# A nanobody against a cytochrome c loop and its flanking helices

A leucine in a loop of the target, a cytochrome c from Pseudomonadota, met all three CDRs of the starting nanobody. Around it lay two helices and several arginines. Structures and binding effects alike were computed, and none was measured by experiment.

Target sequence: MRAGWLSASIALLMPTPVLAGTGDVGRQLYEQRCAICHGADLRGTGPLAHKSNPPTIDLTAPPFRRRLATYPGVIVASVVLRPNGDLIPRVLRENNVHIPPHRWTADDLRAVDAYIRGYLRQHR

Starting nanobody: QVQLQESGGGLVQPGGSLRLSCAASGFTVSTYLTGWFRQAPGKEREFVAASVSLFGVINYADSVKGRFTISTDNAKNTVYLQMNSLNSGDTAVYYCAALRDLVPIPDFQERAAYWGQGTQVTVSS

Co-folded model of the target and the binder:
């Protein structure tokens, strides 16, 4: 006489991945590549904020918030598509700041855009 | 495997309009930096317009702002250039270009991985 096997299907509760990866990438890219001018607080308080022409804007201020609402691509455009092409590299070079070139992918740009937008939602 | 095919060039009178098409295969246009360049006889190739449709990014050369419009039909995987108020300075071969990496406009021409064959636009006097 053999005892019947109880087949208990244990559903492994897989931990939901924390969304840290996307938030961390966007924050890291912002800190590495943007904060030197815009500052950790996004208010245009970085060490080189006043060296750019035009001067570094406060991303938390109403003028930029309105621009972002009417031009959703403005953050991405400001990172990769510039008519002059020479605003940021010239400022960095003239101030002896070396930031290596970055191969911007759509995912990286999505991450930085989400970081900035998330910061703006959390801070007035 | 990536291909870009331009169409829509031709002969037009001053003040006229044309719409150029760039049909893409092998990639999704909305995630790429896509754009238009032109080369007039005896001149270097110059930037006209670029977009990244996914992000709503659009940029124009100063010489075409207000007259030219870049747009994308994602269902057809096609980039358009609507050219209005054409003048003799717009006579050129127009090229569609694409790049997976998103780079500053001055770097786009040098870095572009894919080019179409070109389509001639001639604005007659």
């Amino acid at each position: 006489m053999r005892a019947g096997w109880l087949s208990a299907s244990i559903a492994l509760l897989m931990p939901t991945p924390v969304l840290a990866g996307t938030g961390d990438v966007g924050r890291q890219l912002y800190e590495q590549r943007c904060a030197i001018c815009h500052g950790a607080d996004l208010r245009g308080t970085g060490p080189l904020a006043h060296k750019s022409n035009p001067p570094t804007i406060d991303l938390t201020a109403p003028p930029f918030r309105r621009r972002l609402a009417t031009y959703p691509g403005v953050i991405v455009a400001s990172v990769v598509l510039r008519p002059n092409g020479d605003l940021i590299p010239r400022v960095l070079r003239e101030n002896n700041v070396h930031i290596p070139p970055h191969r911007w992918t759509a995912d990286d740009l999505r991450a930085v855009d989400a970081y900035i937008r998330g910061y703006l939602r959390q801070h007035r | 495997q990536v291909q870009l095919q331009e169409s829509g060039g031709g002969l037009v009178q001053p003040g006229g309009s044309l719409r150029l098409s760039c049909a893409a295969s092998g990639f999704t246009v909305s995630t790429y930096l896509t754009g238009w360049f032109r080369q007039a006889p005896g001149k270097e190739r110059e930037f006209v317009a670029a977009s990244v449709s996914l992000f709503g990014v659009i940029n124009y050369a100063d010489s075409v702002k207000g007259r030219f419009t870049i747009s994308t039909d994602n269902a057809k995987n096609t980039v358009y250039l609507q050219m209005n108020s054409l003048n003799s300075g717009d006579t050129a071969v127009y090229y569609c270009a694409a790049l997976r990496d998103l780079v500053p406009i001055p770097d786009f021409q040098e870095r572009a991985a894919y080019w179409g064959q070109g389509t001639q636009v001639t604005v007659s006097s």

Numbering runs sequentially along each chain, without an antibody scheme, and the leucine is target L81. All mutations were in the binder. Each design was built on and compared with the reference, the best design up to that point.

## The CDR contacts

The first design combined L33R+F55L+D101Y+I105V. Binder L33 and I105 had rested on target L81, F55 on target V76, A106, L109 and R110, and D101 had formed a salt bridge with target R103. Predicted affinity was lower. No reliable binding mode emerged, and no single mutation could be blamed.

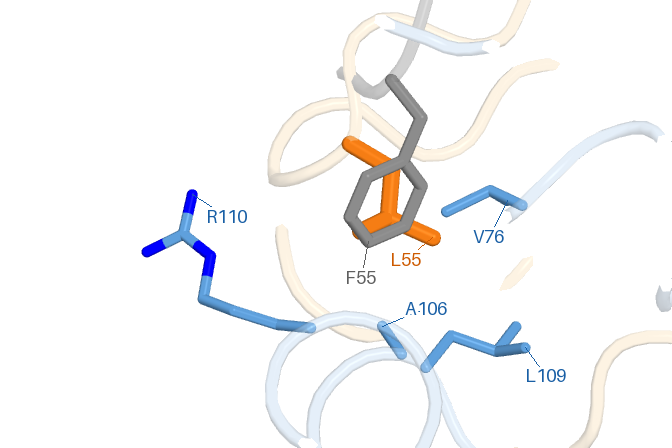
F55L beside target V76, A106, L109 and R110, with the old side chain gray, the new one orange and the target blue. Only one of the repeated predictions is pictured each time, with dashes for its possible hydrogen bonds; only those that persist from model to model count as bonds in the text.

I58S changed a CDR2 residue that made a backbone hydrogen bond to target Y71. Predicted affinity was much higher, and this design became the reference. Serine only grazed target Y71 and L81, but binder N59 gained a hydrogen bond to the L81 backbone, V57 traded target V76 for Y71, and L102 reached target A106. The smaller side chain probably let CDR2 settle differently.

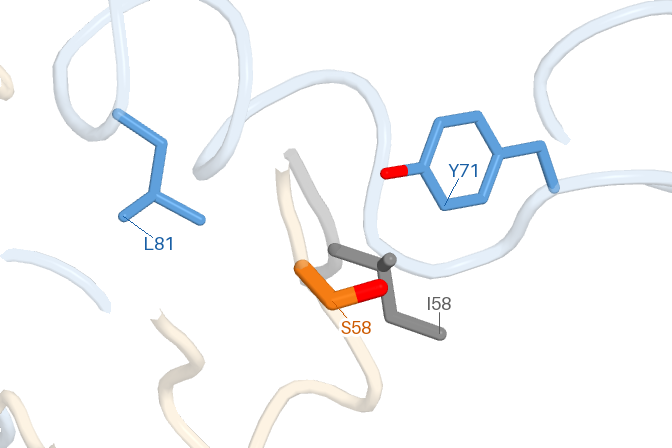
I58S with target Y71 and L81.

L102E+V103A altered CDR3, where L102 lay against target V80, T105, A106 and L109. The backbones of binder L102 and V103 bonded to target W104 and L81, respectively. The pair was expected to hurt badly and could not be placed with confidence. Burying a carboxylate in that largely nonpolar patch was one plausible cost.

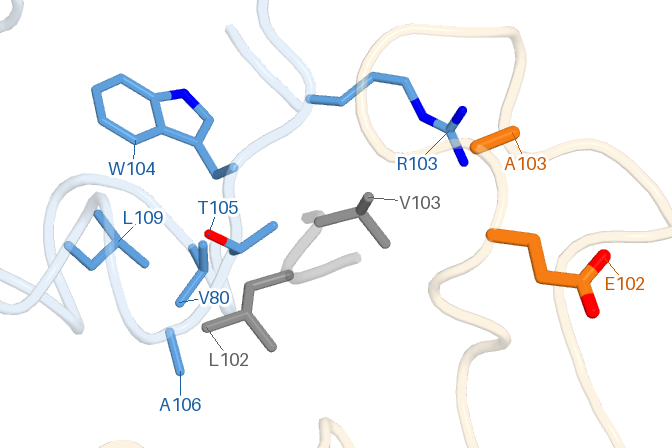
L102E+V103A laid onto the earlier pose, with target V80, W104, A106 and L109.

L102A+P104R changed the same leucine, along with a proline that touched target G85 and D86. Predicted affinity fell sharply, and the pose was uncertain. Alanine may have left the patch unfilled, while losing proline may have loosened CDR3.

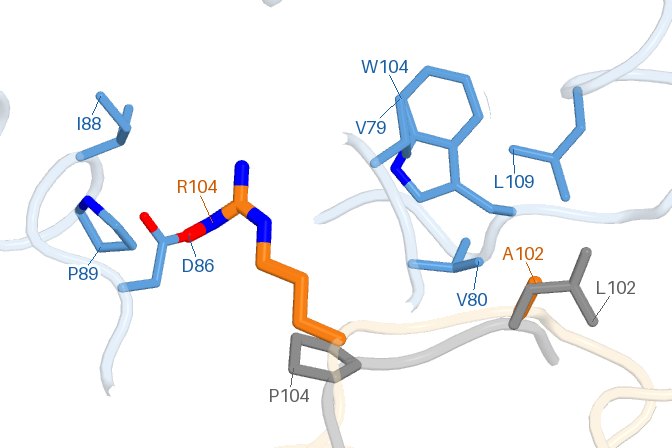
L102A+P104R near target V80, D86, W104 and L109.

## Around target L81

A50L enlarged a CDR2 residue that had only brushed target L81. It was predicted to be harmful. The new leucine did press against L81, but binder N59 lost its hydrogen bond there and V57 left target Y71. Added bulk seemed to displace useful neighbors.

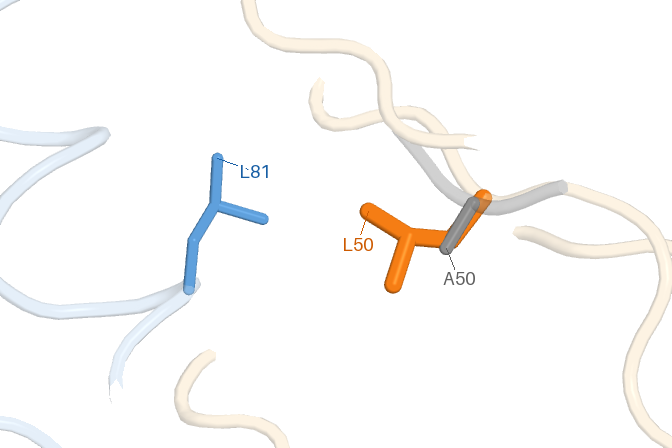
A50L next to target L81.

In L33V+N59I, the binder leucine had been in slight contact with target L81, and the asparagine had bonded to the L81 backbone. Predicted affinity was lower. I59 lay against target L81 and P83 without that bond, and binder I105 moved its backbone bond from target R82 to V80. Nonpolar contact may have been a poor substitute for asparagine's amide.

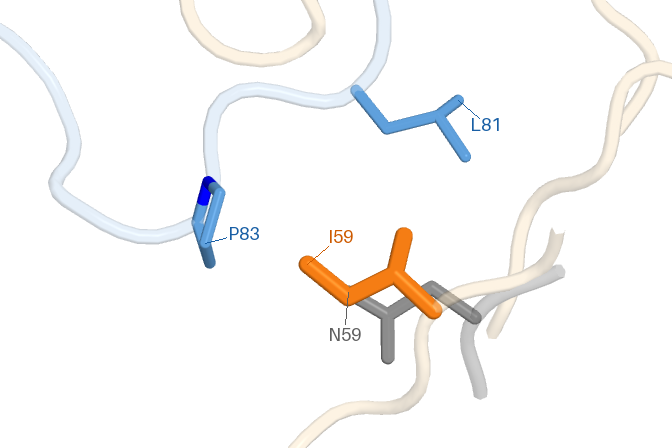
N59I with target L81 and P83.

## Target R103 and the CDR2 surface

A50L+F55Y+D101N+R111G changed the alanine near target L81, the phenylalanine on the helices, the aspartate paired with target R103, and a binder arginine close to that same positive charge. The set was expected to hurt greatly. With no dependable pose, the contributions stayed unresolved, although A50L had already been unfavorable alone.

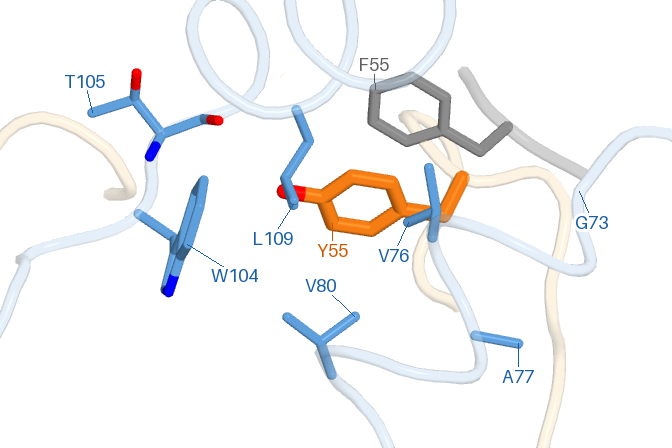
F55Y laid onto the earlier pose, with target V76, V80, W104 and L109.

R100E+D101E involved a binder arginine that skimmed target W104 and T105, and the aspartate bridging to target R103. This was predicted to be helpful, and both mutations entered the reference. E101 kept the salt bridge, while E100 only brushed target W104. A more negative CDR3 may have suited the arginine-rich site, or glutamate's longer reach may have improved the bridge.

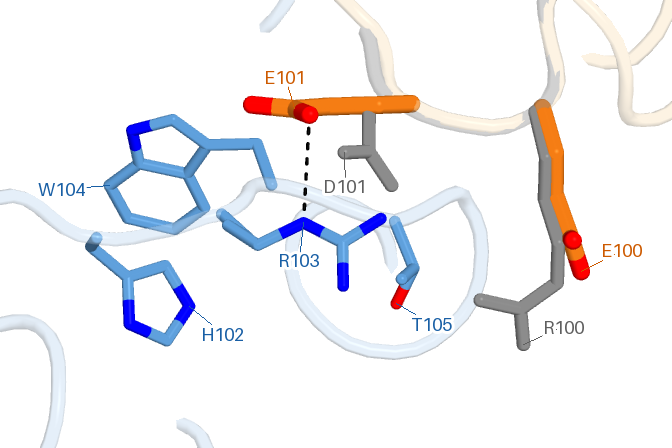
R100E+D101E beside target H102, R103, W104 and T105.

G56Y+S58D+E101L+P104Y came next. Binder G56 and S58 had lain lightly against target Y71, S58 also against L81, E101 had paired with target R103, and P104 had touched target R82, G85 and D86. Predicted affinity was far lower, with no trustworthy pose. Leucine could not form the salt bridge, but the other mutations may also have mattered.

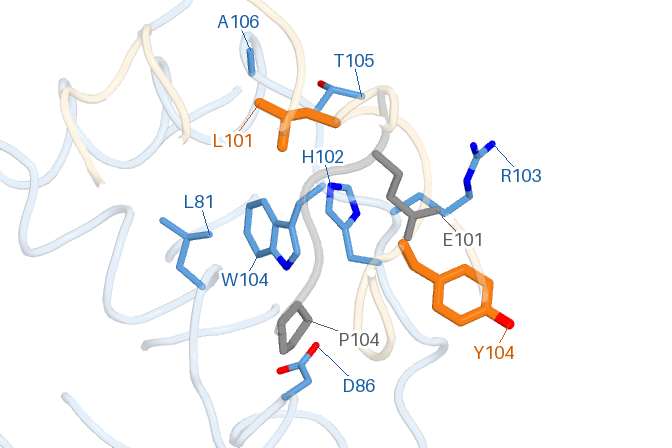
P104Y+E101L laid onto the earlier pose, with target L81, D86, R103 and W104.

S58T+E101D added a methyl group to the serine near target Y71 and L81, and shortened the partner of target R103. The combination was expected to hurt. Both positions kept their contacts, including the salt bridge, so the contacts did not explain the decline.

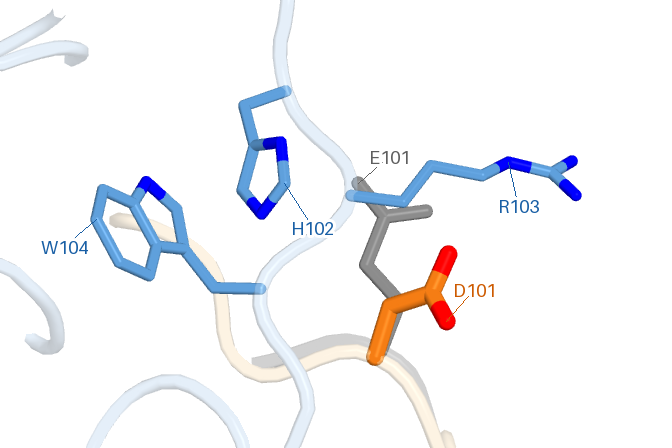
E101D with target H102, R103 and W104.

## CDR2 against the helices

F55R replaced the ring lying on target V76, A106, L109 and R110. Predicted affinity dropped. Arginine kept V76 but shifted toward target P72 and G73, forming a salt bridge with target D113 close to the like charge of target R117. The new bridge apparently did not repay the lost aromatic packing.

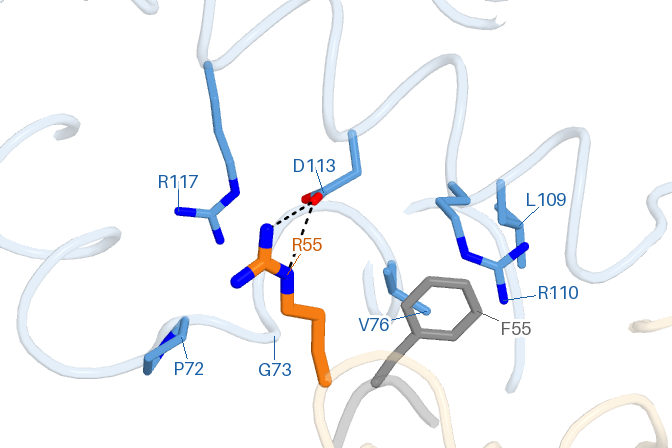
F55R among target V76, L109, R110, D113 and R117.

V57L+N59M changed the valine against target Y71, G73, A77 and L81, and the asparagine bonded to the L81 backbone. This was predicted to be harmful. L57 exchanged target Y71 for V76, M59 made only packing contact with L81, and binder V103 also lost its bond to L81. Those missing hydrogen bonds were a likely cost.

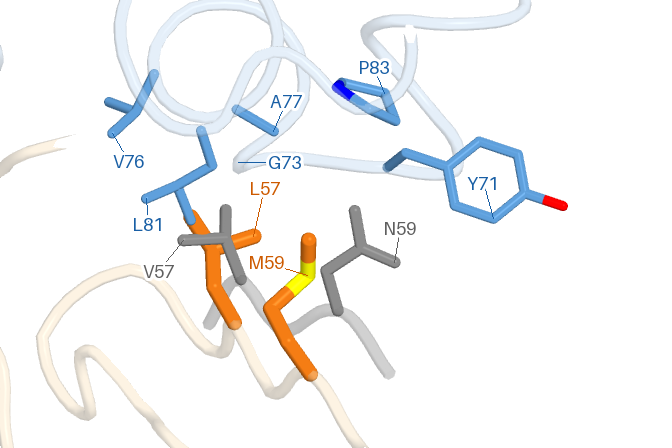
V57L+N59M with target Y71, G73, V76, A77 and L81.

L54E changed a leucine at the fringe of target A106 and R110. It was predicted to be harmless but no improvement, and the reference stayed. Glutamate formed a salt bridge with R110, whose benefit may have been offset by the cost of stripping water from both charges.

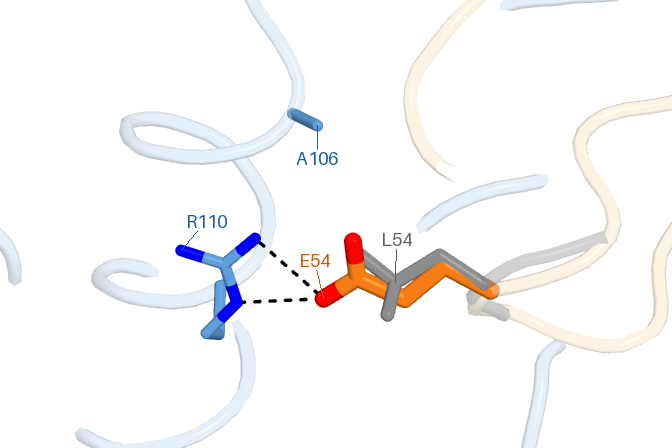
L54E beside target A106 and R110.

L33E+L54E+S58D+L99S included that mutation again. Binder L33 had lightly touched target L81, L54 target A106 and R110, and S58 target Y71 and L81, while L99 had no steady contact. Predicted affinity was higher, and all four were carried forward. E54 bridged to R110, and binder E33 and V52 now rested on L81. D58 stayed peripheral and S99 remained out of steady contact. Added negative charge may have helped, but no one mutation could be credited.

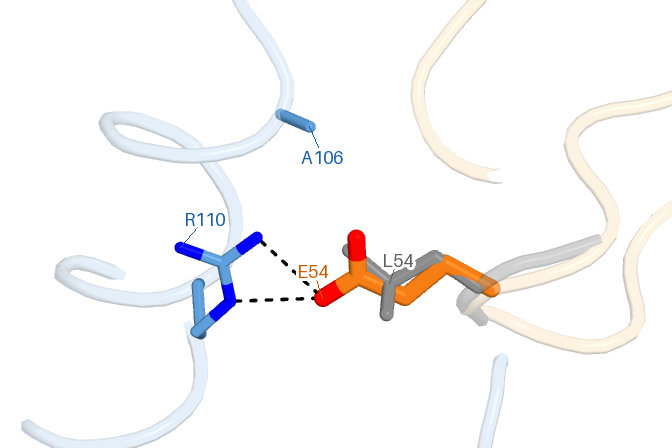
L54E, one of this design's mutations, with target A106 and R110.

## CDR3 and the edges of the site

E101Y removed the acid paired with target R103. Predicted affinity was much lower. Tyrosine lay against target R103 and T105 without a salt bridge, and binder T31, E33 and V52 lost their contacts. Ring packing seemed unable to replace the charge pairing.

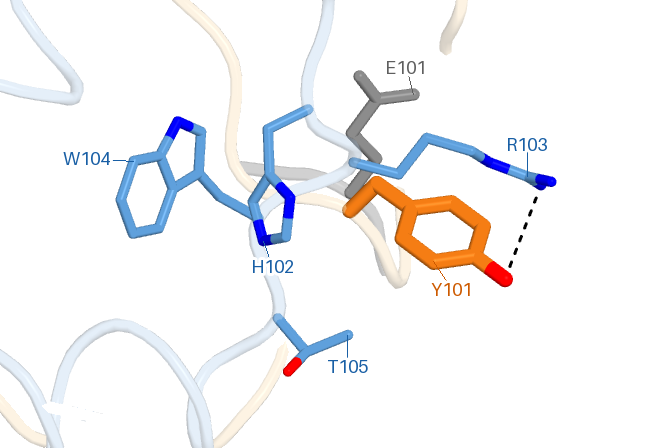
E101Y near target H102, R103, W104 and T105.

P104V replaced the proline against target R82 and G85. It was expected to hurt severely. Valine touched target L81 and R82 and made a backbone hydrogen bond to target V80, but again binder T31, E33 and V52 lost contact. Proline's ring probably held CDR3 in a shape that suited the wider interface.

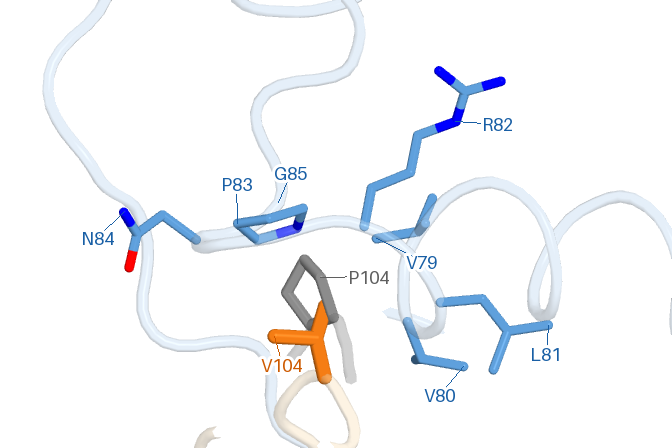
P104V along the target stretch from V79 to G85.

E54A+R111E changed the partner of target R110 and the binder arginine near target R103. Predicted affinity fell steeply. A54 only grazed R110, E111 had no steady contact, and binder V103 lost its bond to target L81. The missing salt bridge may have contributed, but adding it alone had been neutral, so the cause remained unclear.

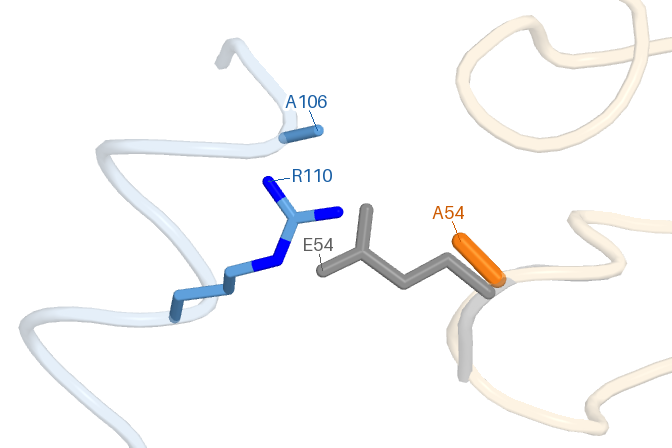
E54A with target A106 and R110.

G56Y+R111T changed the glycine at the edge of target Y71 and the same arginine near target R103. The pair was predicted to be very harmful, and no convincing pose was found. Tyrosine may have crowded the CDR2 turn, or binder R111 may have supported CDR3 despite its nearby like charge.

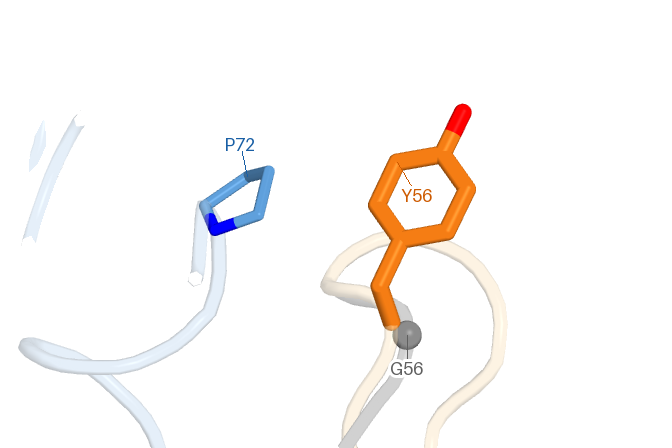
G56Y near target P72.

## The assembled interface

The best design carried L33E+L54E+I58D+L99S+R100E+D101E relative to the start. Its predicted affinity was much higher, and its interface was modelled with confidence.

Final nanobody: QVQLQESGGGLVQPGGSLRLSCAASGFTVSTYETGWFRQAPGKEREFVAASVSEFGVDNYADSVKGRFTISTDNAKNTVYLQMNSLNSGDTAVYYCAASEELVPIPDFQERAAYWGQGTQVTVSS

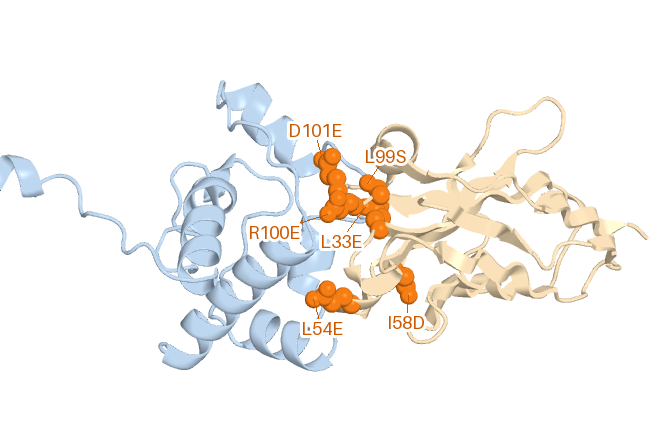
The final complex, with the target pale blue, the binder pale orange and side chains differing from the start as orange spheres.

The predictions favored a nonpolar core with acidic edges. Binder F55 supplied an aromatic ring for target V76, A106 and L109, and L102 a full aliphatic side chain for target V80 and L109. Around target L81, they favored compact A50 and V57, the hydrogen-bonding amide of N59, and proline at binder 104, beside the backbone bonds of L102, V103 and I105. Binder 58 did best as a small polar residue.

Target R103 called for an acid at binder 101, with glutamate in the best designs, while the case for E54 opposite target R110 was weaker. The predictions argued against bulk at binder 50, arginine at 55, tyrosine at 101 and valine at 104. Replacing G56, N59, L102 or R111 also looked unfavorable, though these were only changed in combinations.